Designing an antibody against an AbiEi-domain transcriptional regulator

The surface this antibody covers combines a short strand region, neighboring loops and part of a helix, mixing hydrophobic side chains with an arginine, an aspartate and a histidine. It belongs to a Pseudomonadota transcriptional regulator with the AbiEi antitoxin domain of a type IV toxin-antitoxin system. Nothing here has been assayed: all structures and effects on binding are a model's predictions.

Target sequence: MDGNSRHQVIKRLQAGLPRGAPFDLATLSQFGVSPQLAAHYADGGWLVRLAHGVYAFRTMSSGSTVR

Starting antibody Fv: VH: EVQLVESGGGLVQPGGSLRLSCAASGFSIDDYDIHWVRQAPGKGLEWVASISAFDDFTSYADSVKGRFTISADTSKNTAYLQMNSLRAEDTAVYYCARQAYSISPSRLLSLYFDYWGQGTLVTVSS VL: DIQMTQSPSSLSASVGDRVTITCRASQSIGNNLAWYQQKPGKAPKLLIYSASTLQSGVPSRFSGSRSGTDFTLTISSLQPEDFATYYCQQNNYLTGTWTFGQGTKVEIK

This is the structural model for those sequences.
Amino acid sequence: MDGNSRHQVIKRLQAGLPRGAPFDLATLSQFGVSPQLAAHYADGGWLVRLAHGVYAFRTMSSGSTVR
Amino acid sequence: EVQLVESGGGLVQPGGSLRLSCAASGFSIDDYDIHWVRQAPGKGLEWVASISAFDDFTSYADSVKGRFTISADTSKNTAYLQMNSLRAEDTAVYYCARQAYSISPSRLLSLYFDYWGQGTLVTVSS
Amino acid sequence: DIQMTQSPSSLSASVGDRVTITCRASQSIGNNLAWYQQKPGKAPKLLIYSASTLQSGVPSRFSGSRSGTDFTLTISSLQPEDFATYYCQQNNYLTGTWTFGQGTKVEIK
């Protein structure tokens, strides 16, 4: 999957998932996100790892986060 | 069947070192966070350390930071606790445990330990 | 850090009694609380997670509830095999740290 496809997946996640709640790998797989891709998104700062296989969106500069 | 088996406990002098092992079966430690929890004789449970083998994320209780190191070898499906500079207060039964999670319909996260090993005794005595 | 205050430290009860054990969190933790049973010489065993969800294989006489930051484990009709020490547990996933209550020893009369 190239870099443009990964950016489009992030846009789909942001459109389809709540910003204030956690989601797991089963939920992410419905968007075509593998465990490895989820870890890459966390390394890239798009997601925050809350526990193994559990993520949330990273805090926006003016928004709320789940922590 | 999910199992966790600890080993490596024993008698050691203050200032000494031990390495504990947590051999997992029935699941891959690449898929679950592994924890060490200890219990001093006649006392309650105390969390010690955790590792995510998938990305080597680790966390430690303040009481052991700088002295204990948690690690994992996914090819052996085993987690380890390297204990250095041991003190009398480190005397305990050491358990390993597998972390699980639940996300409720209201999207609240709960983290807990669904499986535990039998424990291995560490005695630090002069 | 989040402190867990568990009460009572111990209790004695008869077979058939309703037993209630309480944990209070020093700040809001939602439903992020688990209960464990530990028998002498044995590893802890998960009873309840997410404050009120019963783990598979745990007898239905065990239940959990939450009111704000107060959490309760109830044994509706105490059995001889329920002699054990019970612990509550939470974690702060922001810091990656975990905290147990100090435990409640239940003795069968």
């Amino acid at each position: 999957m190239d870099g443009n496809s990964r950016h489009q997946v992030i846009k789909r996640l942001q459109a389809g998932l709540p910003r204030g709640a956690p989601f797991d790998l089963a939920t992410l797989s419905q968007f075509g996100v593998s465990p490895q891709l989820a870890a890459h998104y966390a390394d890239g700062g798009w997601l925050v790892r809350l526990a193994h296989g559990v993520y949330a969106f990273r805090t926006m500069s003016s928004g709320s986060t789940v922590r | 069947e999910v199992q966790l088996v600890e080993s490596g406990g024993g008698l050691v002098q203050p200032g000494g070192s031990l390495r504990l092992s947590c051999a997992a079966s029935g699941f891959s430690i690449d898929d679950y966070d592994i924890h060490w929890v200890r219990q001093a004789p006649g006392k309650g449970l105390e969390w010690v350390a955790s590792i995510s083998a998938f990305d080597d994320f680790t966390s430690y209780a303040d009481s052991v930071k700088g002295r204990f190191t948690i690690s994992a070898d996914t090819s052996k499906n085993t987690a380890y606790l390297q204990m250095n500079s041991l003190r009398a207060e480190d005397t305990a039964v050491y358990y390993c445990a597998r972390q699980a999670y639940s996300i409720s319909p209201s999207r609240l996260l709960s983290l807990y330990f669904d499986y535990w090993g039998q424990g291995t005794l560490v005695t630090v005595s002069s | 850090d989040i402190q867990m205050t568990q009460s009572p430290s111990s209790l004695s009860a008869s077979v058939g009694d309703r037993v209630t054990i309480t944990c209070r969190a020093s700040q809001s933790i939602g439903n992020n609380l688990a209960w464990y049973q530990q028998k002498p010489g044995k590893a802890p065993k998960l009873l309840i997670y997410s404050a009120s969800t019963l783990q598979s294989g745990v007898p239905s006489r065990f239940s959990g509830s939450r009111s704000g930051t107060d959490f309760t484990l109830t044994i509706s009709s105490l059995q001889p095999e329920d002699f054990a020490t019970y612990y509550c547990q939470q974690n702060n996933y922001l810091t990656g740290t975990w905290t147990f209550g100090q435990g409640t020893k239940v003795e069968i009369k």

Numbering runs sequentially along each chain, without an antibody scheme. At the start, heavy-chain CDR-H1 and CDR-H2 meet target H52, with CDR-H2 also reaching target R49, P35 and A39. CDR-H3 spreads over target P18, A21 to D24, L50, A51 and V54, while light-chain CDR-L3 touches target L50 and R67. Each design is built from, and compared with, the best so far, called the incumbent.

1. The first change is A to R at heavy-chain position 100, in CDR-H3, where alanine has no persistent contact with the target. After this change, the predicted affinity is higher, and the design becomes the incumbent. Arginine makes no lasting contact either, and heavy-chain F54 loses touch with target A39, so the contacts do not explain the gain.

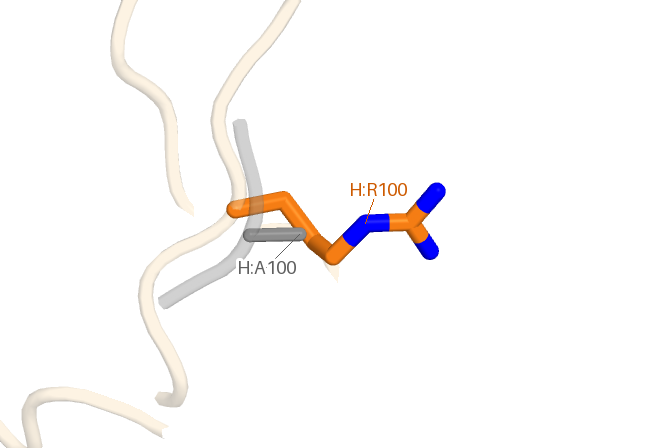
Heavy-chain A100R, with the old side chain gray and the new one orange; target residues, blue in these close-ups, are too distant to be drawn here. Throughout, dashed lines are the polar contacts of just the one model drawn; the text counts only contacts that most of the models share.

2. Next is Y to M at heavy-chain position 101. This CDR-H3 tyrosine hydrogen-bonds to target D24 and rests against both D24 and V54. The calculation suggests much poorer binding, and the incumbent stays. The model cannot place the variant reliably. Methionine is hydrophobic but has neither a ring nor a hydroxyl, so it probably cannot serve a polar and a nonpolar neighbor at once.

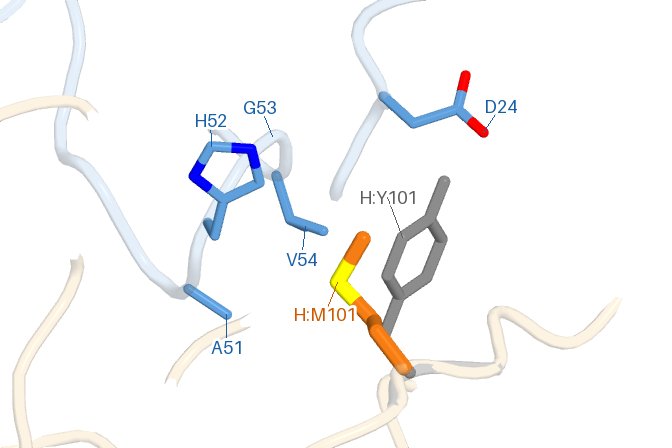
Heavy-chain Y101M, overlaid on the earlier pose, with target D24, A51, H52, G53 and V54.

3. This design combines two heavy-chain changes, F to Y at position 57 and Y to K at position 101. The CDR-H2 phenylalanine lies against target R49, and the tyrosine engages target D24 and V54. The modeled complex suggests greatly loosened binding, so both are dropped. No dependable binding arrangement emerges. Losing the tyrosine is a plausible cause, given design 2, but the two changes are not separated.

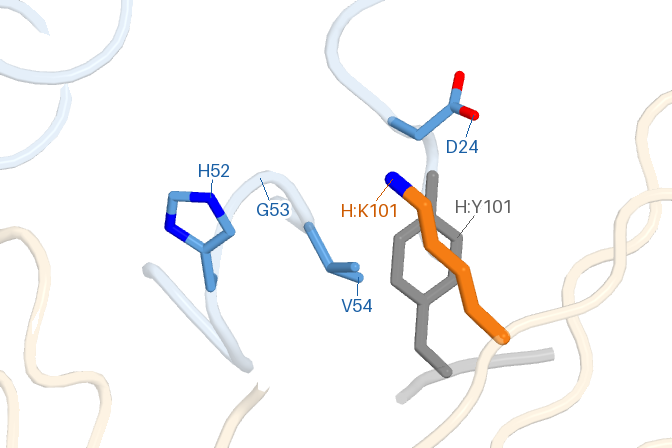
Heavy-chain Y101K with target D24, H52, G53 and V54.

4. Here we pair F to V at heavy-chain position 57 with L to Y at light-chain position 94. The phenylalanine contacts target R49, while in the incumbent the CDR-L3 leucine only grazes target L50. Per the model, binding moves upward, and both changes are carried forward. Valine keeps the R49 contact, tyrosine settles against L50, and heavy-chain L109 now reaches target P22. Fuller hydrophobic coverage may be the reason, though neither change can be credited alone.

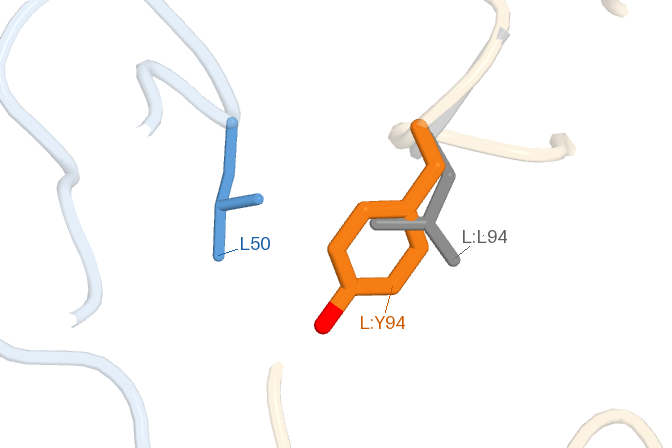
Light-chain L94Y with target L50.

5. Now consider Y to G at light-chain position 93, where the CDR-L3 ring leans on target L50. This binder is predicted to be weaker than the incumbent and is set aside. Glycine only brushes target R49 and L50. Removing the ring probably uncovers part of the leucine, and glycine may also make the loop more flexible.

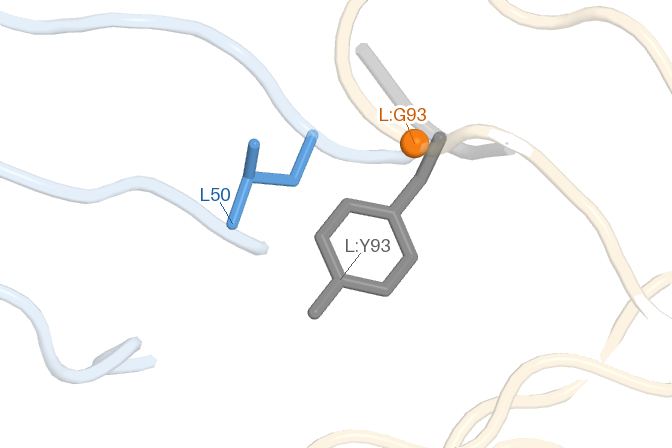
Light-chain Y93G with target L50.

6. The change is D to T at heavy-chain position 30, a CDR-H1 residue in marginal contact with target H52. Modeling suggests that the binder roughly retains its affinity, and the incumbent stays. Threonine is just as marginal a neighbor of H52, so the negative charge seems to contribute little here.

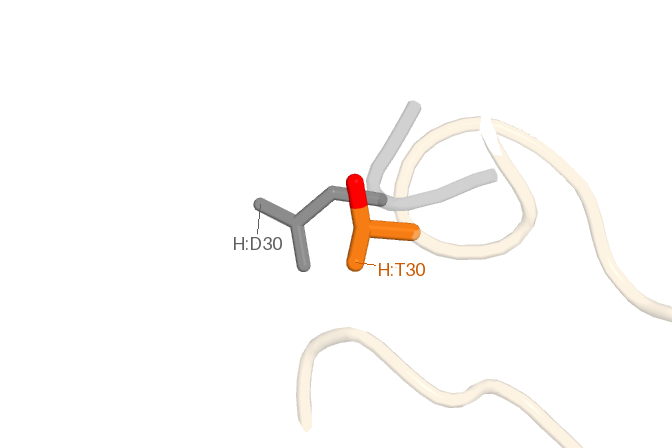
Heavy-chain D30T, with no target residue near enough to be drawn.

7. We turn to F to H at heavy-chain position 54, in CDR-H2, where the ring sits against target P35 and H52. After the change, the computed affinity is far lower, and phenylalanine is kept. Histidine holds on to H52 but loses P35. Elsewhere, heavy-chain V57 leaves target R49 as D55 moves against it, and heavy-chain I103 trades target P22 for D24. A smaller, more polar ring is probably a poor partner for proline, and the disturbance appears to spread.

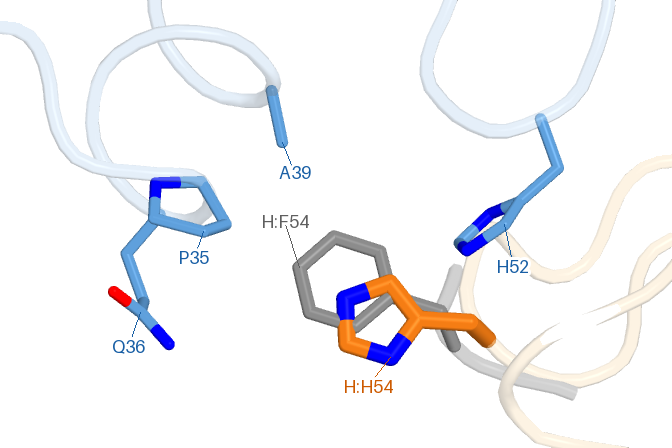
Heavy-chain F54H with target P35, Q36, A39 and H52.

8. This design has S to D at heavy-chain position 52, where the CDR-H2 serine hydrogen-bonds to target R49. The calculation suggests better binding, making it the new incumbent. Aspartate forms a salt bridge with R49, hydrogen-bonds to target H52 and nestles against both. Heavy-chain D55 gives up its own salt bridge to R49. The exchange probably pays because one well-placed carboxylate now engages two target side chains.

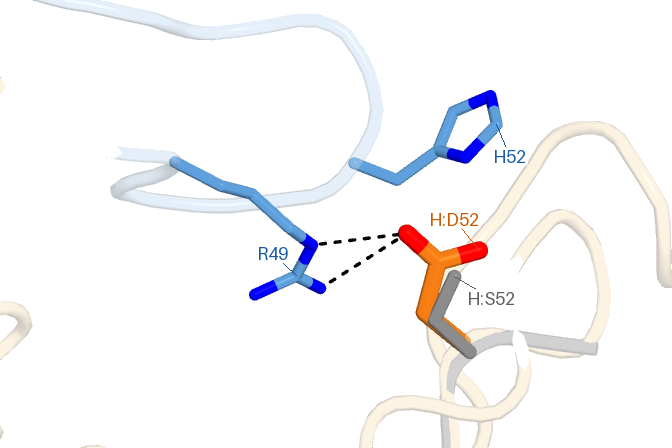
Heavy-chain S52D with target R49 and H52.

9. Next comes L to I at heavy-chain position 111, a CDR-H3 leucine in contact with target A51. The modeled complex suggests much looser binding, so leucine remains. Isoleucine has no sustained target contact, although heavy-chain I103 picks up target D24. The two isomers are similarly hydrophobic, which points to shape: branching closer to the backbone may keep isoleucine from reaching the small alanine.

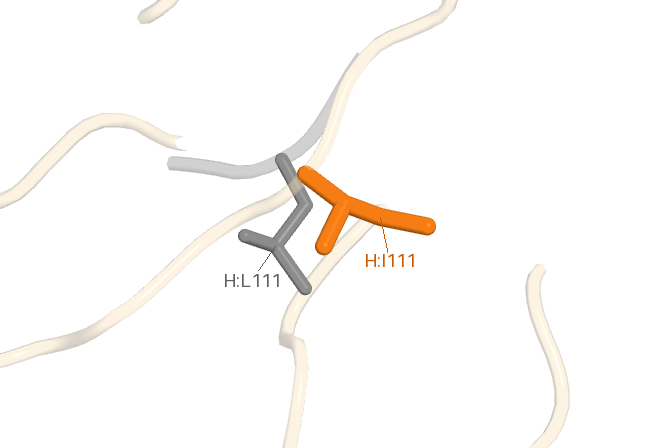
Heavy-chain L111I, with the old binder overlaid on the new pose and no target residue near enough to be drawn.

10. Two heavy-chain changes fall in CDR-H1, D to N at position 30 and D to Q at position 33. D30 only skims target H52. In the incumbent, D33 forms a salt bridge with target R49, lies against H52 and hydrogen-bonds to its backbone. Per the model, binding moves downward, and neither is kept. N30 stays peripheral, and Q33 preserves the H52 contacts but offers R49 only a hydrogen bond. Heavy-chain D55 regains its salt bridge to R49, while F54 loses a contact with target Q36. The missing charge at position 33 is the likelier cause, since position 30 tolerates threonine, but it is not tested alone.

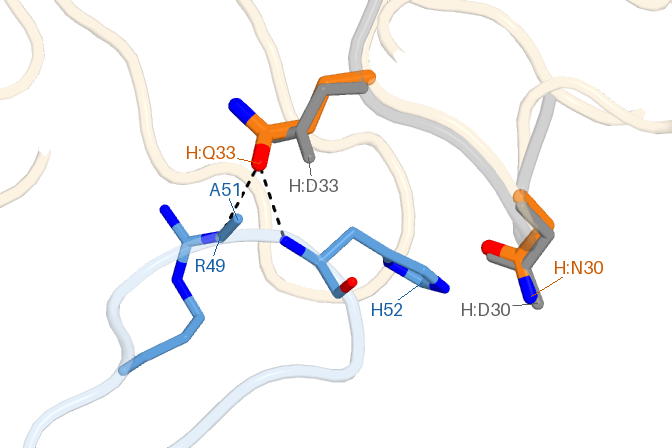
Heavy-chain D33Q and D30N with target R49, A51 and H52.

11. Here the heavy chain takes D to Y at position 33 and Y to P at position 101. The old residues engage target R49 and H52, and target D24 and V54, respectively. This binder is predicted to be far weaker than the incumbent and is discarded. Its placement on the target is uncertain. Tyrosine cannot form the salt bridge, and proline cannot donate a hydrogen bond and constrains the backbone, so either or both could be responsible.

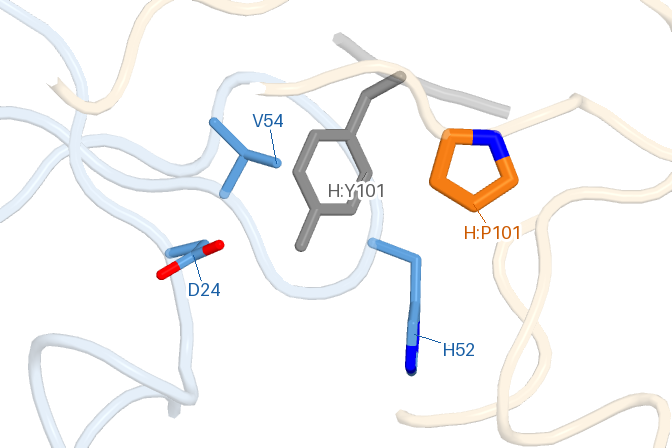
Heavy-chain Y101P, overlaid on the earlier pose, with target D24, H52 and V54.

12. The change is I to N at heavy-chain position 103, where the CDR-H3 isoleucine covers target P22 and F23. Modeling suggests that the binder loses a great deal of affinity, and isoleucine stays. There is no trustworthy pose from which to read new contacts. Asparagine is similar in size but polar, and shedding its water to face proline and phenylalanine is probably costly.

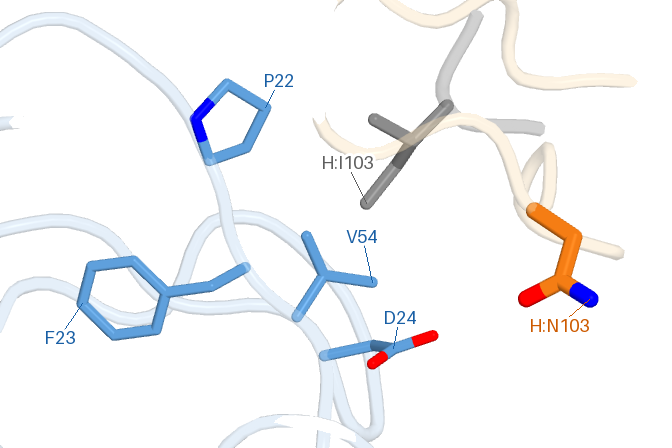
Heavy-chain I103N, overlaid on the earlier pose, with target P22, F23, D24 and V54.

13. Now take L to W at heavy-chain position 109. This CDR-H3 leucine fits among target P22, L50 and V54. After the change, the predicted affinity is much lower, and the incumbent holds. The model finds no convincing way to seat the variant. Tryptophan is also hydrophobic, so the likely problem is bulk in a space bounded by three target residues.

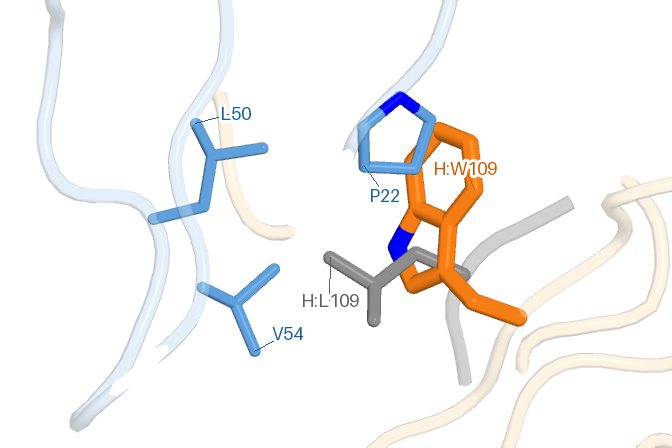
Heavy-chain L109W, overlaid on the earlier pose, with target P22, L50 and V54.

14. This design has D to N at heavy-chain position 31, in CDR-H1, which makes a backbone hydrogen bond to target H52. The calculation suggests essentially unchanged binding, so the change is not adopted. Asparagine keeps that bond, as one would expect of an interaction that does not use the side-chain charge.

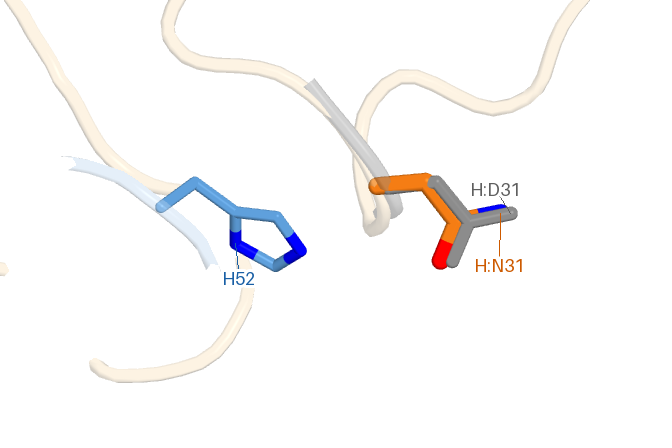
Heavy-chain D31N with target H52.

15. We combine Y to F at heavy-chain position 101 with I to A at heavy-chain position 103. The tyrosine serves target D24 and V54, and the isoleucine target P22 and F23. The modeled complex suggests sharply loosened binding, and both are dropped. The variant cannot be positioned with confidence. Phenylalanine lacks the hydroxyl and alanine offers much less hydrophobic surface, but this pair cannot tell us how much either loss matters.

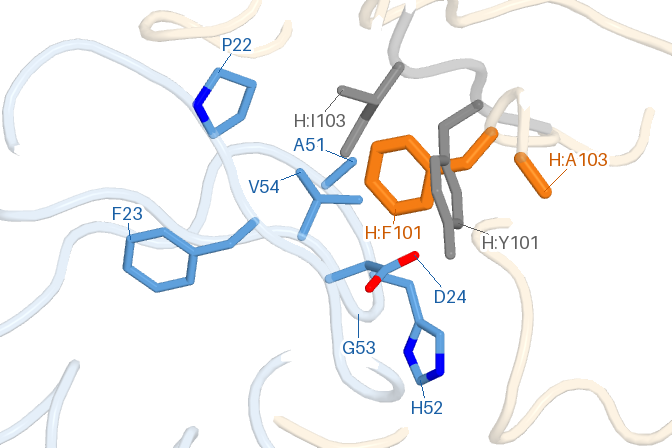
Heavy-chain Y101F and I103A, overlaid on the earlier pose, with target P22, F23, D24, A51, H52, G53 and V54.

16. Next is D to H at heavy-chain position 31, the residue with the backbone hydrogen bond to target H52. Per the model, binding moves neither up nor down to any clear degree, and the incumbent stays. The bond persists with histidine. Together with design 14, this suggests that the backbone matters more here than the side chain.

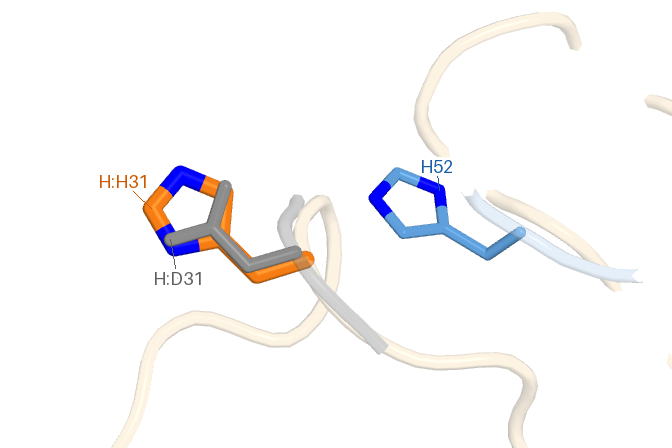
Heavy-chain D31H with target H52.

17. The change is Y to R at heavy-chain position 101, replacing the ring that lies against target D24 and V54 and hydrogen-bonds to D24. This binder is predicted to be far weaker than the incumbent, so tyrosine is retained. Arginine touches V54 but makes no salt bridge with D24, despite their opposite charges. Heavy-chain I103 loses target P22 and F23, while D55 regains its salt bridge to target R49. Tyrosine's rigid shape probably both positions its hydrogen bond and supports the neighboring part of the loop.

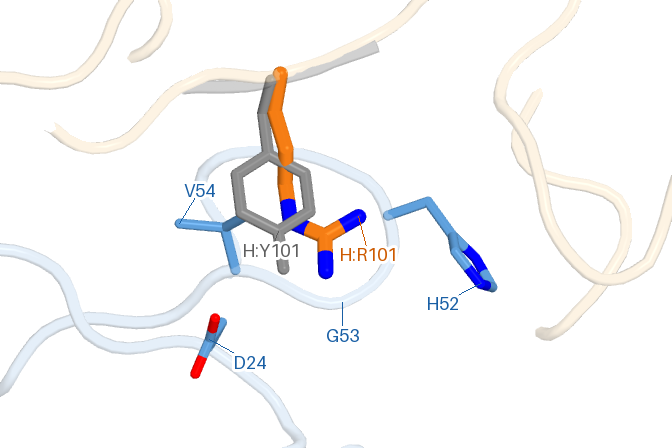
Heavy-chain Y101R with target D24, H52, G53 and V54.

The best design overall is design 8, carrying heavy-chain S52D, F57V and A100R and light-chain L94Y. It is predicted to bind far better than the starting antibody, and its modeled interface is a confident one.

Final sequence: VH: EVQLVESGGGLVQPGGSLRLSCAASGFSIDDYDIHWVRQAPGKGLEWVASIDAFDDVTSYADSVKGRFTISADTSKNTAYLQMNSLRAEDTAVYYCARQRYSISPSRLLSLYFDYWGQGTLVTVSS VL: DIQMTQSPSSLSASVGDRVTITCRASQSIGNNLAWYQQKPGKAPKLLIYSASTLQSGVPSRFSGSRSGTDFTLTISSLQPEDFATYYCQQNNYYTGTWTFGQGTKVEIK

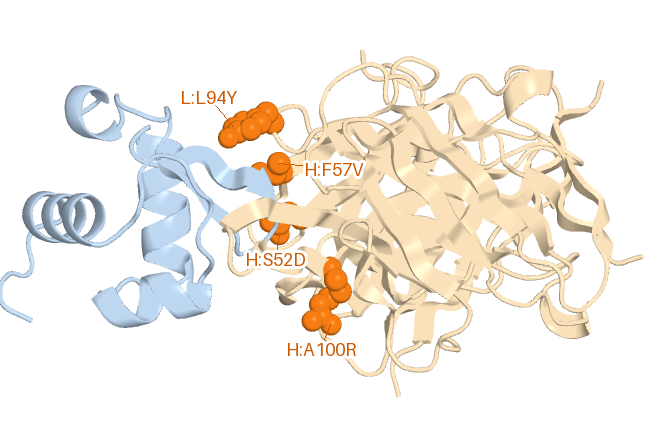
The final complex, with the target pale blue, the binder pale orange and side chains that differ from the start as orange spheres.

What does this target want from a binder? Around target R49 and H52, the predictions favor aspartates at heavy-chain positions 52 and, less certainly, 33, with phenylalanine at heavy-chain 54 spanning target H52 and P35. At target D24 and V54 they favor tyrosine at heavy-chain 101: every design that replaces it is predicted to bind far worse.

Over the hydrophobic patch, the predictions favor closely fitted nonpolar side chains: heavy-chain I103 on target P22 and F23, heavy-chain L109 among target P22, L50 and V54, and heavy-chain L111 on target A51. Light-chain Y93 covers target L50, joined by Y94, whose predicted benefit is seen only together with heavy-chain V57. Heavy-chain R100 is favored for no evident reason, and heavy-chain R107 contacts target P18 and A21 but is untested.

Heavy-chain positions 30 and 31 appear tolerant. The predictions argue against more polar residues at heavy-chain 54 and 103, tryptophan's bulk at 109, isoleucine's branching at 111, a positive charge in place of the ring at 101, and removal of the light-chain ring at 93.